# Reading a minibinder's interface with Survivin

The surface this binder covers lies mostly along a helical stretch of Survivin from Lophotrochozoa, where nonpolar side chains are interspersed with charged ones. The 92-residue minibinder starts with its helices 2 and 3 against that stretch.

Target sequence: MASRGNKQEEFGKEFDMRFIHNRLASYSDWPFGEDCSCTPEKMAKAGFFHCPTENEPDLVKCYVCLKELDGWEPSDDPWLEHKRHSGKCPFLDYCNPDCSKKMTIENFLKLEKERQIILVRKEYSNVLEQVSVYSKQARKQMEVIVNKN

Starting binder: SFIERIEKELAKKFIKFLEEFRSETNVDDKQELLESIIEDIIDVLRDAFEEDVDDDEDDEVVQELFKHLDKTFKLLRRIVNNDDFFDDFFSN

Computed backbone of the complex, before any changes:
Amino acid sequence: MASRGNKQEEFGKEFDMRFIHNRLASYSDWPFGEDCSCTPEKMAKAGFFHCPTENEPDLVKCYVCLKELDGWEPSDDPWLEHKRHSGKCPFLDYCNPDCSKKMTIENFLKLEKERQIILVRKEYSNVLEQVSVYSKQARKQMEVIVNKN
Amino acid sequence: SFIERIEKELAKKFIKFLEEFRSETNVDDKQELLESIIEDIIDVLRDAFEEDVDDDEDDEVVQELFKHLDKTFKLLRRIVNNDDFFDDFFSN
Repeated sequence: MASRGNKQEEFGKEFDMRFIHNRLASYSDWPFGEDCSCTPEKMAKAGFFHCPTENEPDLVKCYVCLKELDGWEPSDDPWLEHKRHSGKCPFLDYCNPDCSKKMTIENFLKLEKERQIILVRKEYSNVLEQVSVYSKQARKQMEVIVNKN
Repeated sequence: SFIERIEKELAKKFIKFLEEFRSETNVDDKQELLESIIEDIIDVLRDAFEEDVDDDEDDEVVQELFKHLDKTFKLLRRIVNNDDFFDDFFSN
């Protein structure tokens, strides 16, 4: 109840990484300049948004396959690195390295379907893992109680 | 209206999904229900766009599509994370 009292933000605003301009805007203090291959513009065109941590200032994440990459070098091509590390990502099927062409509504919805399946499978898999961990802990605690006699 | 029709169709799909998902005990079958409701949501939106919207030319309608995607999939993720949500959602 108390955790549900906050106003929900509308979808499609500054947090929606489906839009390339939001992915581009996520880049802050990016360590590579305009004379590199891994520029924020090329990163955004390859589906990545910037999600740095204290230990990983160049950490990026694909909004579709959720693949996280860091350890970038100036000569890295973001599209090729995406393909190399997550070659089955649906983003790579529906977009091209240029991304200058407008995606059709039909292709957008096909990509959105695959994106949502990935997200839901990950969330449900996490729930199932939590249940398994708690069940094993409860079973072990029961065994300790029985053996204390 | 166009938006009201989408909301009515999505509500029908969600009510059926929630009843089936709540009663299902097999993990693999629950996962199949999750993939099926995702497909149903996308089908409803695709059909609405084929009937009522010119391609890519109407930014207001496209923005409403994104709003409905977000609301609908947030609701689905809450259901996935909390089985007791069914009781709250349908008011026991």

Every verdict on binding here comes from assessing the interface in a predicted structure, so structures and outcomes alike are computed, not measured. Each variant changes the binder and is compared with the best design so far, from which it is made.

## 1. F66→V/L76→W/V80→G

What follows from resizing three nonpolar residues in helix 3?

Prediction: The variant is far less likely to bind, by the model. Beforehand, F66 contacts target F19 and F108, L76 meets target V120, and V80 meets target E123 and Y124. No reliable complex emerges afterward, perhaps because packing is lost and glycine weakens the helix.

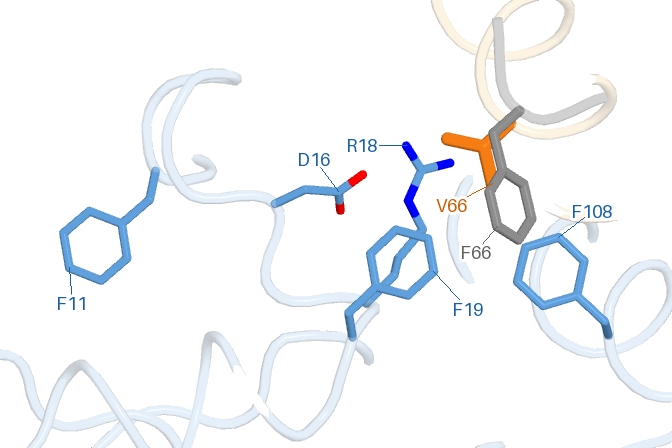
F66→V beside target F11, D16, R18, F19 and F108, with the old side chain gray, the new orange and the target's residues blue. Each close-up shows one of several predicted models, with close polar atoms joined by dashes; the text goes by what most predictions agree on, which may be fewer bonds.

## 2. L34→S/V80→M

How do serine in helix 2 and methionine in helix 3 fare?

Prediction: The pair is predicted to be strongly beneficial and is carried forward. S34 gives up leucine's contact with target V120 but hydrogen-bonds to target Y124. M80 keeps valine's partners and also reaches V120, which binder L76 leaves as the pose shifts. Either change could explain the gain.

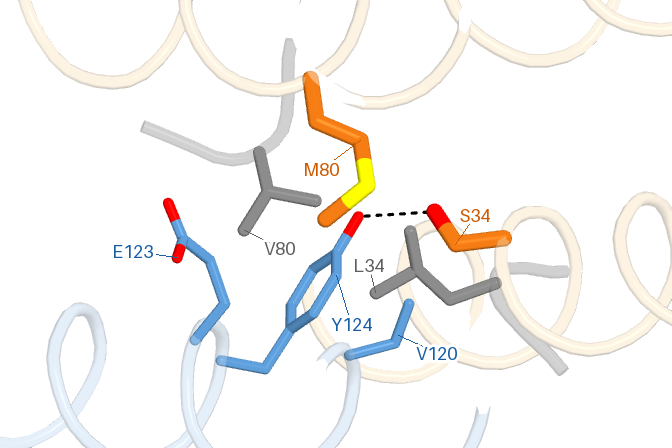
L34→S/V80→M with target V120, E123 and Y124.

## 3. S34→I/F73→L

What happens with branched aliphatic side chains at these helical sites?

Prediction: Binding becomes much less likely, by the model, and the binder's placement is uncertain. Isoleucine cannot reproduce serine's hydrogen bond to target Y124, while leucine removes the ring resting against target Q116.

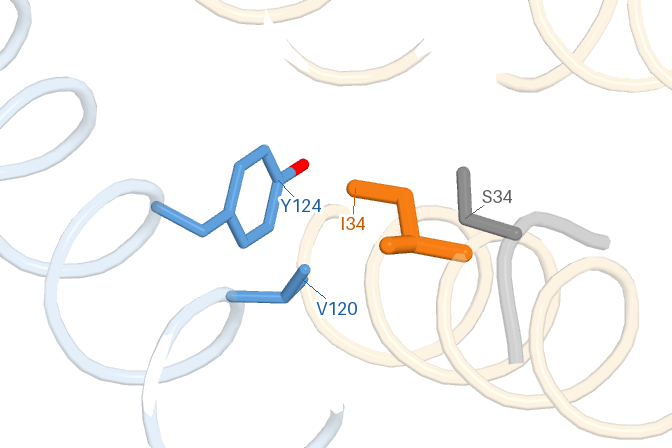
S34→I with target V120 and Y124.

## 4. Q63→A/F86→G

Does trimming residues in helix 3 and a loop matter?

Prediction: These changes are predicted to be beneficial, and both are kept. Neither position touches the target consistently, before or after, so direct contacts do not explain the result. Elsewhere, binder D56 gains contact with target I105, and binder R77 forms a salt bridge with target E123.

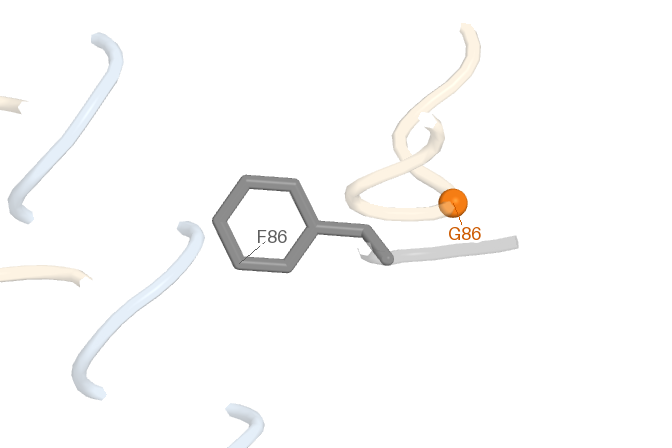
F86→G, with the old binder overlaid on the new pose and no target residue near enough to draw.

## 5. I38→E/K74→I

What if helix 2 gains a charge and helix 3 loses one?

Prediction: The effect is predicted to be strongly deleterious. K74 has no stable target partner, but I38 nestles among target K113, Q116, I117 and V120. The cost of burying a carboxylate there may explain why no convincing complex forms.

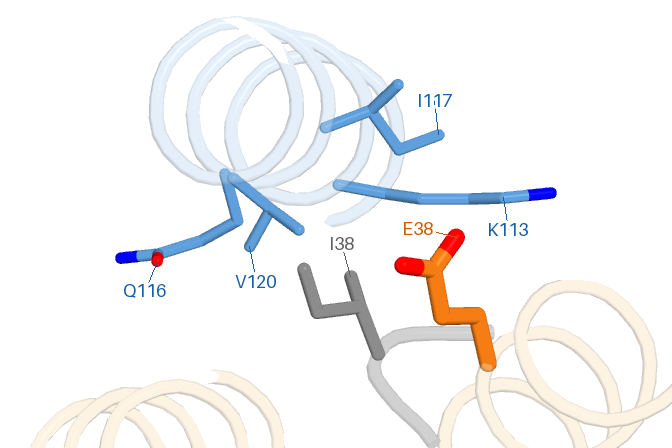
I38→E among target K113, Q116, I117 and V120.

## 6. F73→H/R77→K/F90→M

How do these broadly similar replacements compare?

Prediction: By the model, this variant is much less likely to bind. In helix 3, F73 had met target Q116 and R77 had paired with target E123; F90, in helix 4, had no lasting contact. Docking becomes uncertain even though lysine preserves the positive charge.

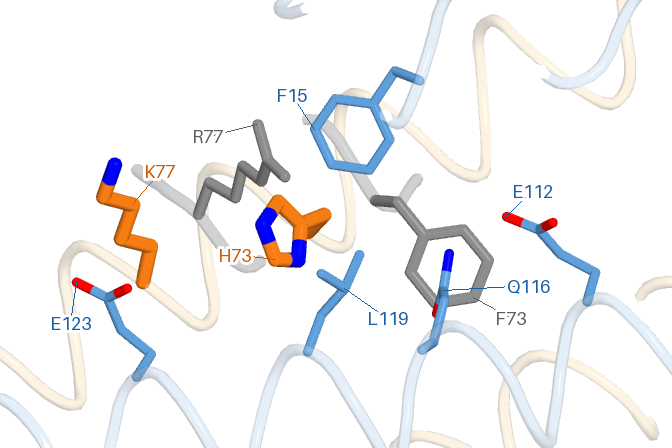
F73→H/R77→K with target F15, E112, Q116, L119 and E123.

## 7. S34→M/D70→M/R77→H

What comes of replacing three polar residues across helices 2 and 3?

Prediction: The set is predicted to be highly deleterious, with no dependable pose. It removes the side chains that hydrogen-bond to target Y124 and form salt bridges with target R18 and E123. Methionine and mostly uncharged histidine are probably poor stand-ins.

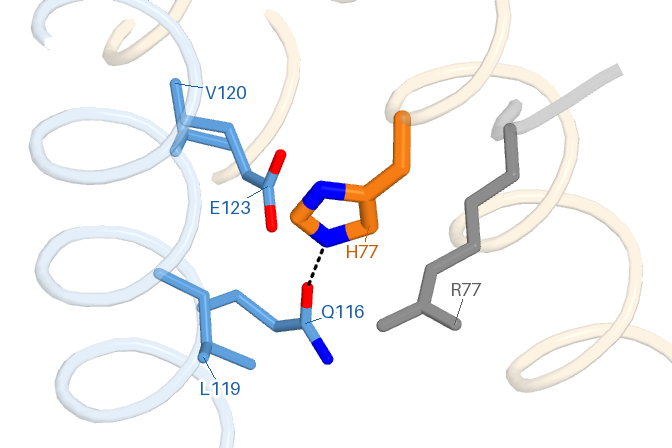
R77→H with target Q116, L119, V120 and E123.

## 8. D56→Y/F73→H

What does a loop tyrosine do alongside histidine in helix 3?

Prediction: The model makes binding far less likely. Y56 retains aspartate's contact with target I105, adds target F19 and F108, and hydrogen-bonds to the backbone of target M103. H73 adds a hydrogen bond to target Q116 and contact with target L119. The pose shifts, and these added contacts leave the decline unexplained.

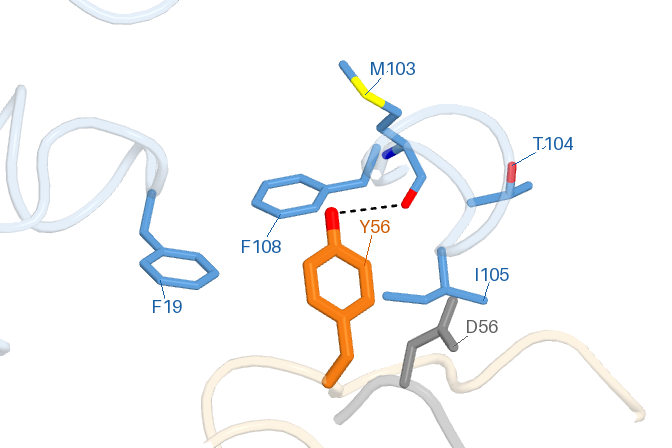
D56→Y with target F19, M103, T104, I105 and F108, the old binder overlaid on the new pose.

## 9. K30→G/S34→M/I38→M

How does helix 2 respond to changes on successive turns?

Prediction: They are predicted to be strongly deleterious. K30 and S34 had touched target Y124, and I38 the patch around target I117; now the binder cannot be placed reliably. Glycine may loosen the helix, and the methionines may fit poorly.

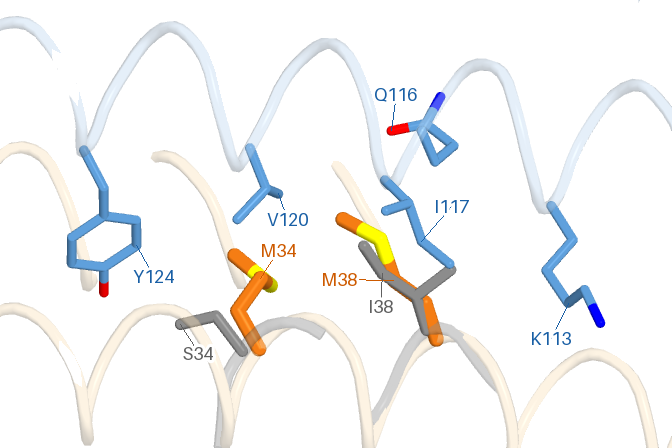
S34→M/I38→M overlaid on the earlier pose, with target K113, Q116, I117, V120 and Y124.

## 10. I38→W/L45→F/L69→I

What if three helical residues stay hydrophobic but change shape?

Prediction: This design is far less likely to bind, by the model, and has no trustworthy pose. L45 had grazed target L109, while L69 lay against target F108, L109 and E112. Tryptophan may overfill I38's site, though its effect is not isolated.

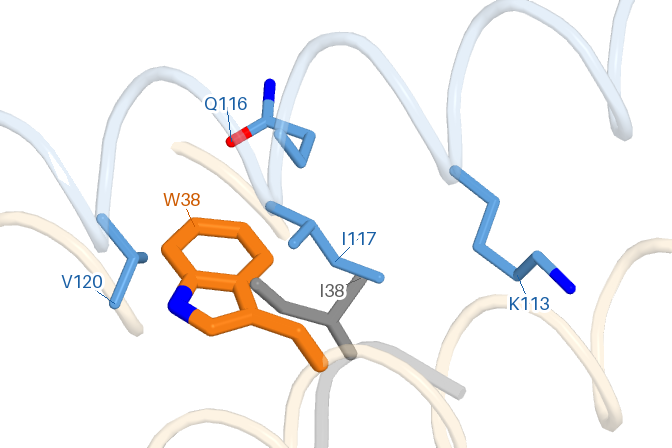
I38→W overlaid on the earlier pose, with target K113, Q116, I117 and V120.

## 11. E35→Q/F85→W

What results from an amide in helix 2 and a larger loop ring?

Prediction: A strongly deleterious effect is predicted. Q35 loses glutamate's salt bridge to target R121 and only brushes that residue and target I117. W85 rests on target Y124 and V127, where phenylalanine just grazed V127. Binder R77's bridge also disappears, suggesting that extra packing does not repay the lost charge pairs.

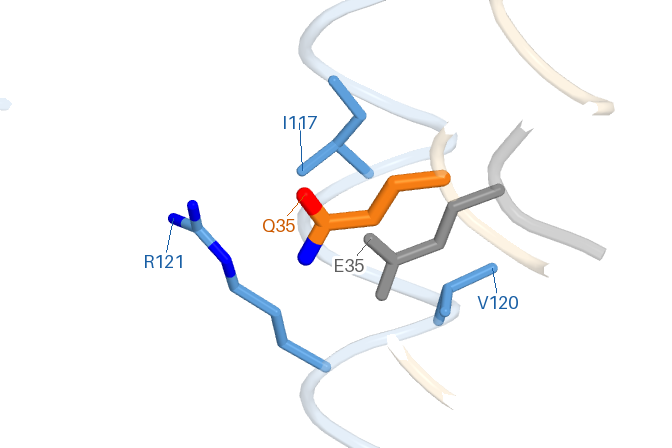
E35→Q with target I117, V120 and R121.

## 12. R46→N/F73→Y/F85→V

How do two helical changes combine with a smaller loop residue?

Prediction: They leave the binder much less likely to bind, by the model. N46 engages target L109 more than arginine did, and Y73 adds target E112 to Q116. However, V85 loses the faint contact with target V127, and the binder's D56 contact and R77 salt bridge vanish, possibly outweighing those gains.

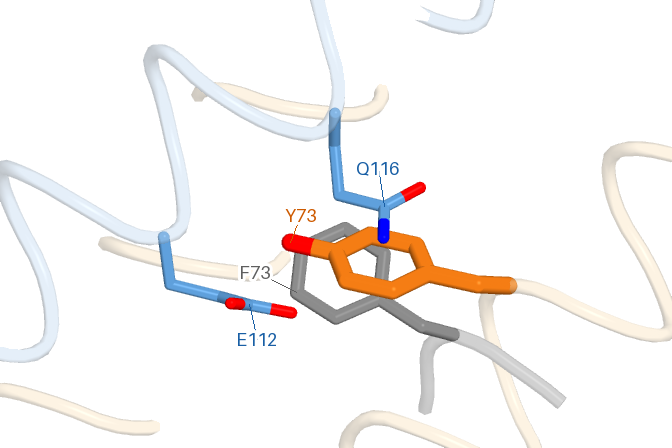
F73→Y with target E112 and Q116.

## 13. F21→Y/S34→L/I37→A

What happens when leucine returns alongside changes in helices 1 and 2?

Prediction: The combination is predicted to be highly beneficial and becomes the best design so far. L34 gives up serine's hydrogen bond and lies against target V120 and Y124. Position 21 still only skims Y124, and position 37 still lacks a steady partner.

The pose shifts: binder V27's backbone hydrogen-bonds to Y124, and binder L45 and F49 engage target L109, while binder K30, D56 and L65 lose contacts. Leucine plausibly suits its nonpolar surroundings, but cannot take sole credit.

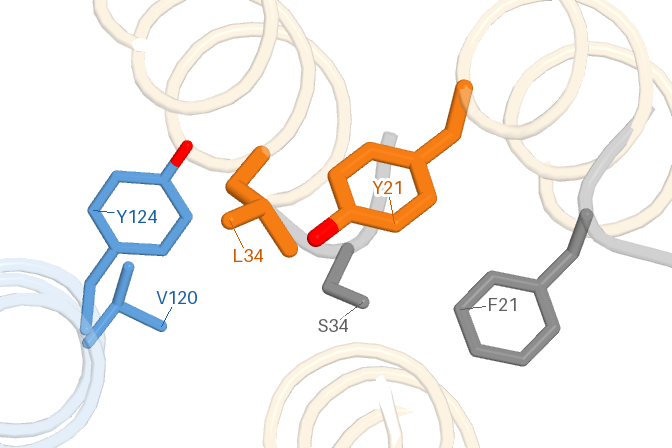
F21→Y/S34→L with target V120 and Y124.

## 14. D70→Q/F90→L

What do glutamine in helix 3 and leucine in helix 4 bring?

Prediction: Binding is far less likely, by the model. D70 sits near like-charged target E112 but pairs with target R18, a bridge Q70 loses. F90 by now lies against target V131, S132 and S135, with a backbone hydrogen bond to target R139; L90 holds none of these. Either loss could matter.

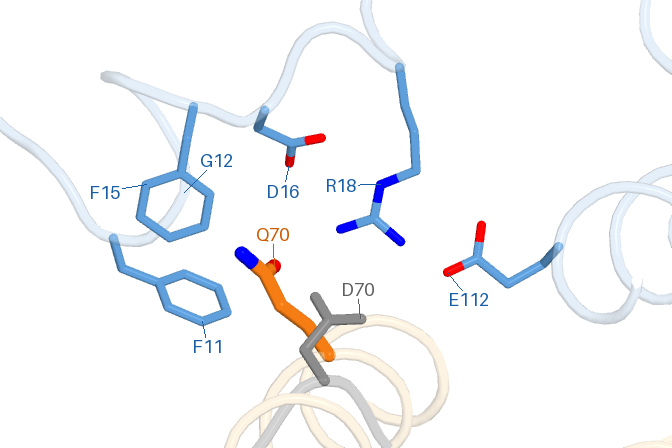
D70→Q with target F11, G12, F15, D16, R18 and E112.

## 15. I42→Q/F90→V

How does a polar residue in helix 2 pair with valine in helix 4?

Prediction: Together they are predicted to be strongly deleterious, leaving no credible complex. I42 had contacted target L109, E112 and K113, probably using the charged residues' carbon stems. Glutamine may suit that patch poorly, and valine lacks F90's reach.

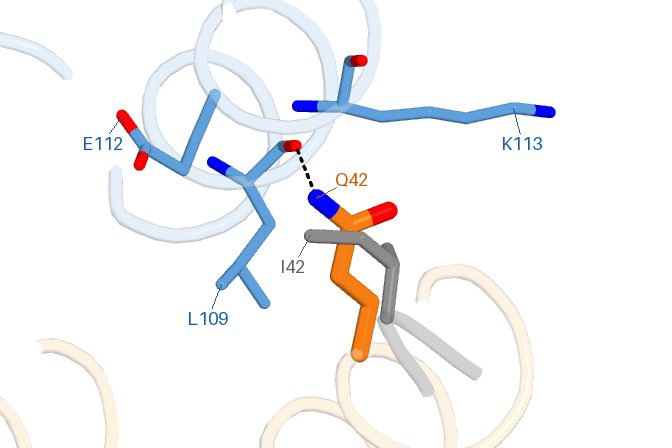
I42→Q with target L109, E112 and K113.

## 16. I42→T/F66→W

What if one helical residue shrinks while another grows?

Prediction: The variant is much less likely to bind, by the model, and its position is unresolved. Threonine puts a hydroxyl into I42's site beside target L109, while tryptophan may crowd F66's place against target F11, F108 and L109.

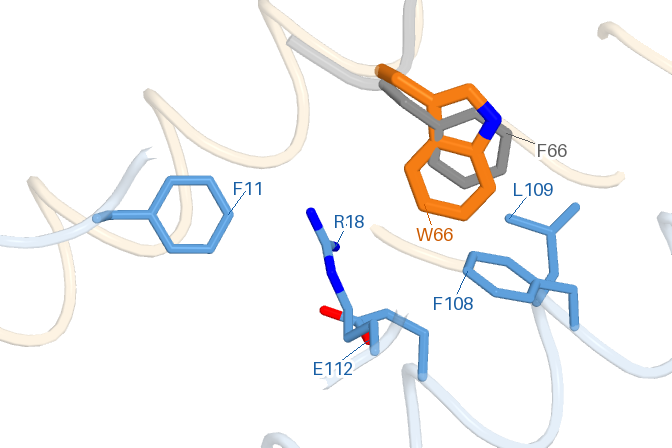
F66→W with target F11, R18, F108, L109 and E112.

## 17. E39→K/R77→Y

What follows a charge reversal in helix 2 and a new ring in helix 3?

Prediction: The pair is predicted to be deleterious. K39 keeps contact with target K113 and adds I117. Y77 retains target L119 and V120, reaches target F11 and hydrogen-bonds to target Q116. Yet target E123 loses both arginine's salt bridge and binder N81's hydrogen bond, which may cost more.

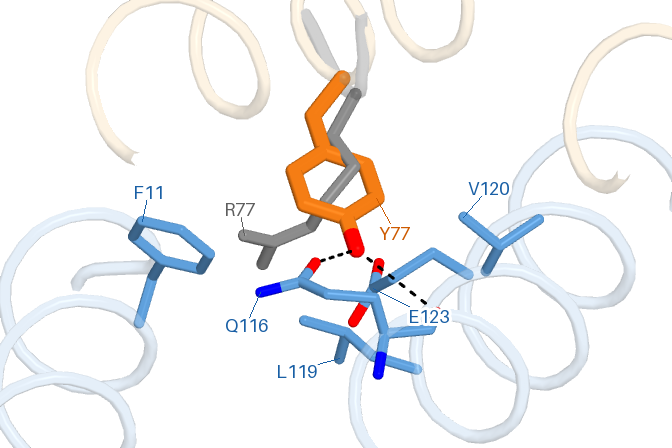
R77→Y with target F11, Q116, L119, V120 and E123.

## 18. K30→P/K67→G

What happens when proline and glycine replace two helical lysines?

Prediction: These changes are predicted to be highly deleterious, with no reliable docking. The lysines only brush target Y124 and F11, respectively, so disruption of helices 2 and 3 seems a likelier cause than lost contacts.

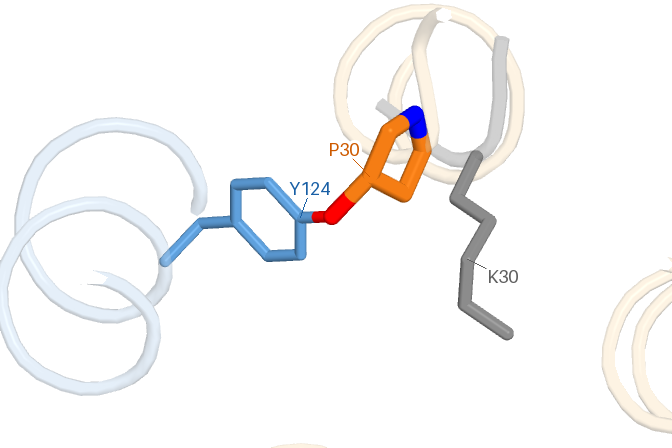
K30→P with target Y124.

## What this target wants

The best design overall is variant 13, far more likely to bind than the start, by the model. It carries F21→Y/I37→A/Q63→A/V80→M/F86→G, with L34 restored.

Final binder: SFIERIEKELAKKFIKFLEEYRSETNVDDKQELLESAIEDIIDVLRDAFEEDVDDDEDDEVVAELFKHLDKTFKLLRRIMNNDDFGDDFFSN

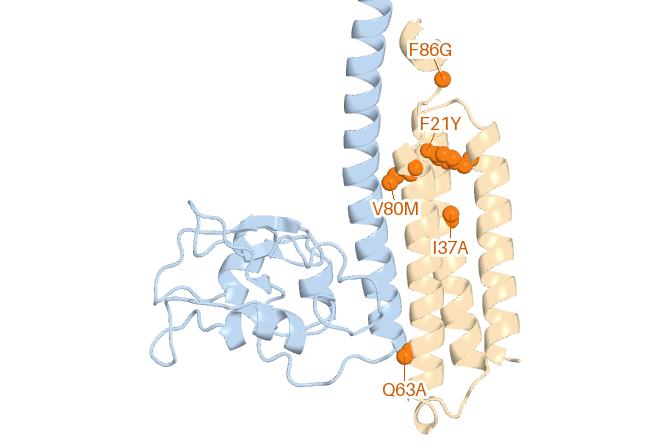
The final complex, with the target pale blue, the binder pale orange and side chains that differ from the start as orange spheres.

The predictions favor a hydrophobic binder face running along the target's helical stretch. Aliphatic L34, I38 and I42 cover the target from L109 to Y124, and flexible M80 reaches target V120, E123 and Y124. Serine also appears at position 34 in an improved design. Phenylalanines extend the face: F49 at target I105, F66 at target F11 and F108, F73 at target Q116, and F85 and F90 around target V131.

They also favor three salt bridges: binder E35 to target R121, binder D70 to target R18, and binder R77 to target E123.

Because changes came in groups, lessons about single positions remain inferences. The predictions argue against trading those charge pairs for extra packing, putting polar groups at binder positions 38 or 42, enlarging 38 or 66 to tryptophan, replacing F73 or F90, and placing glycine or proline within the contacting helices.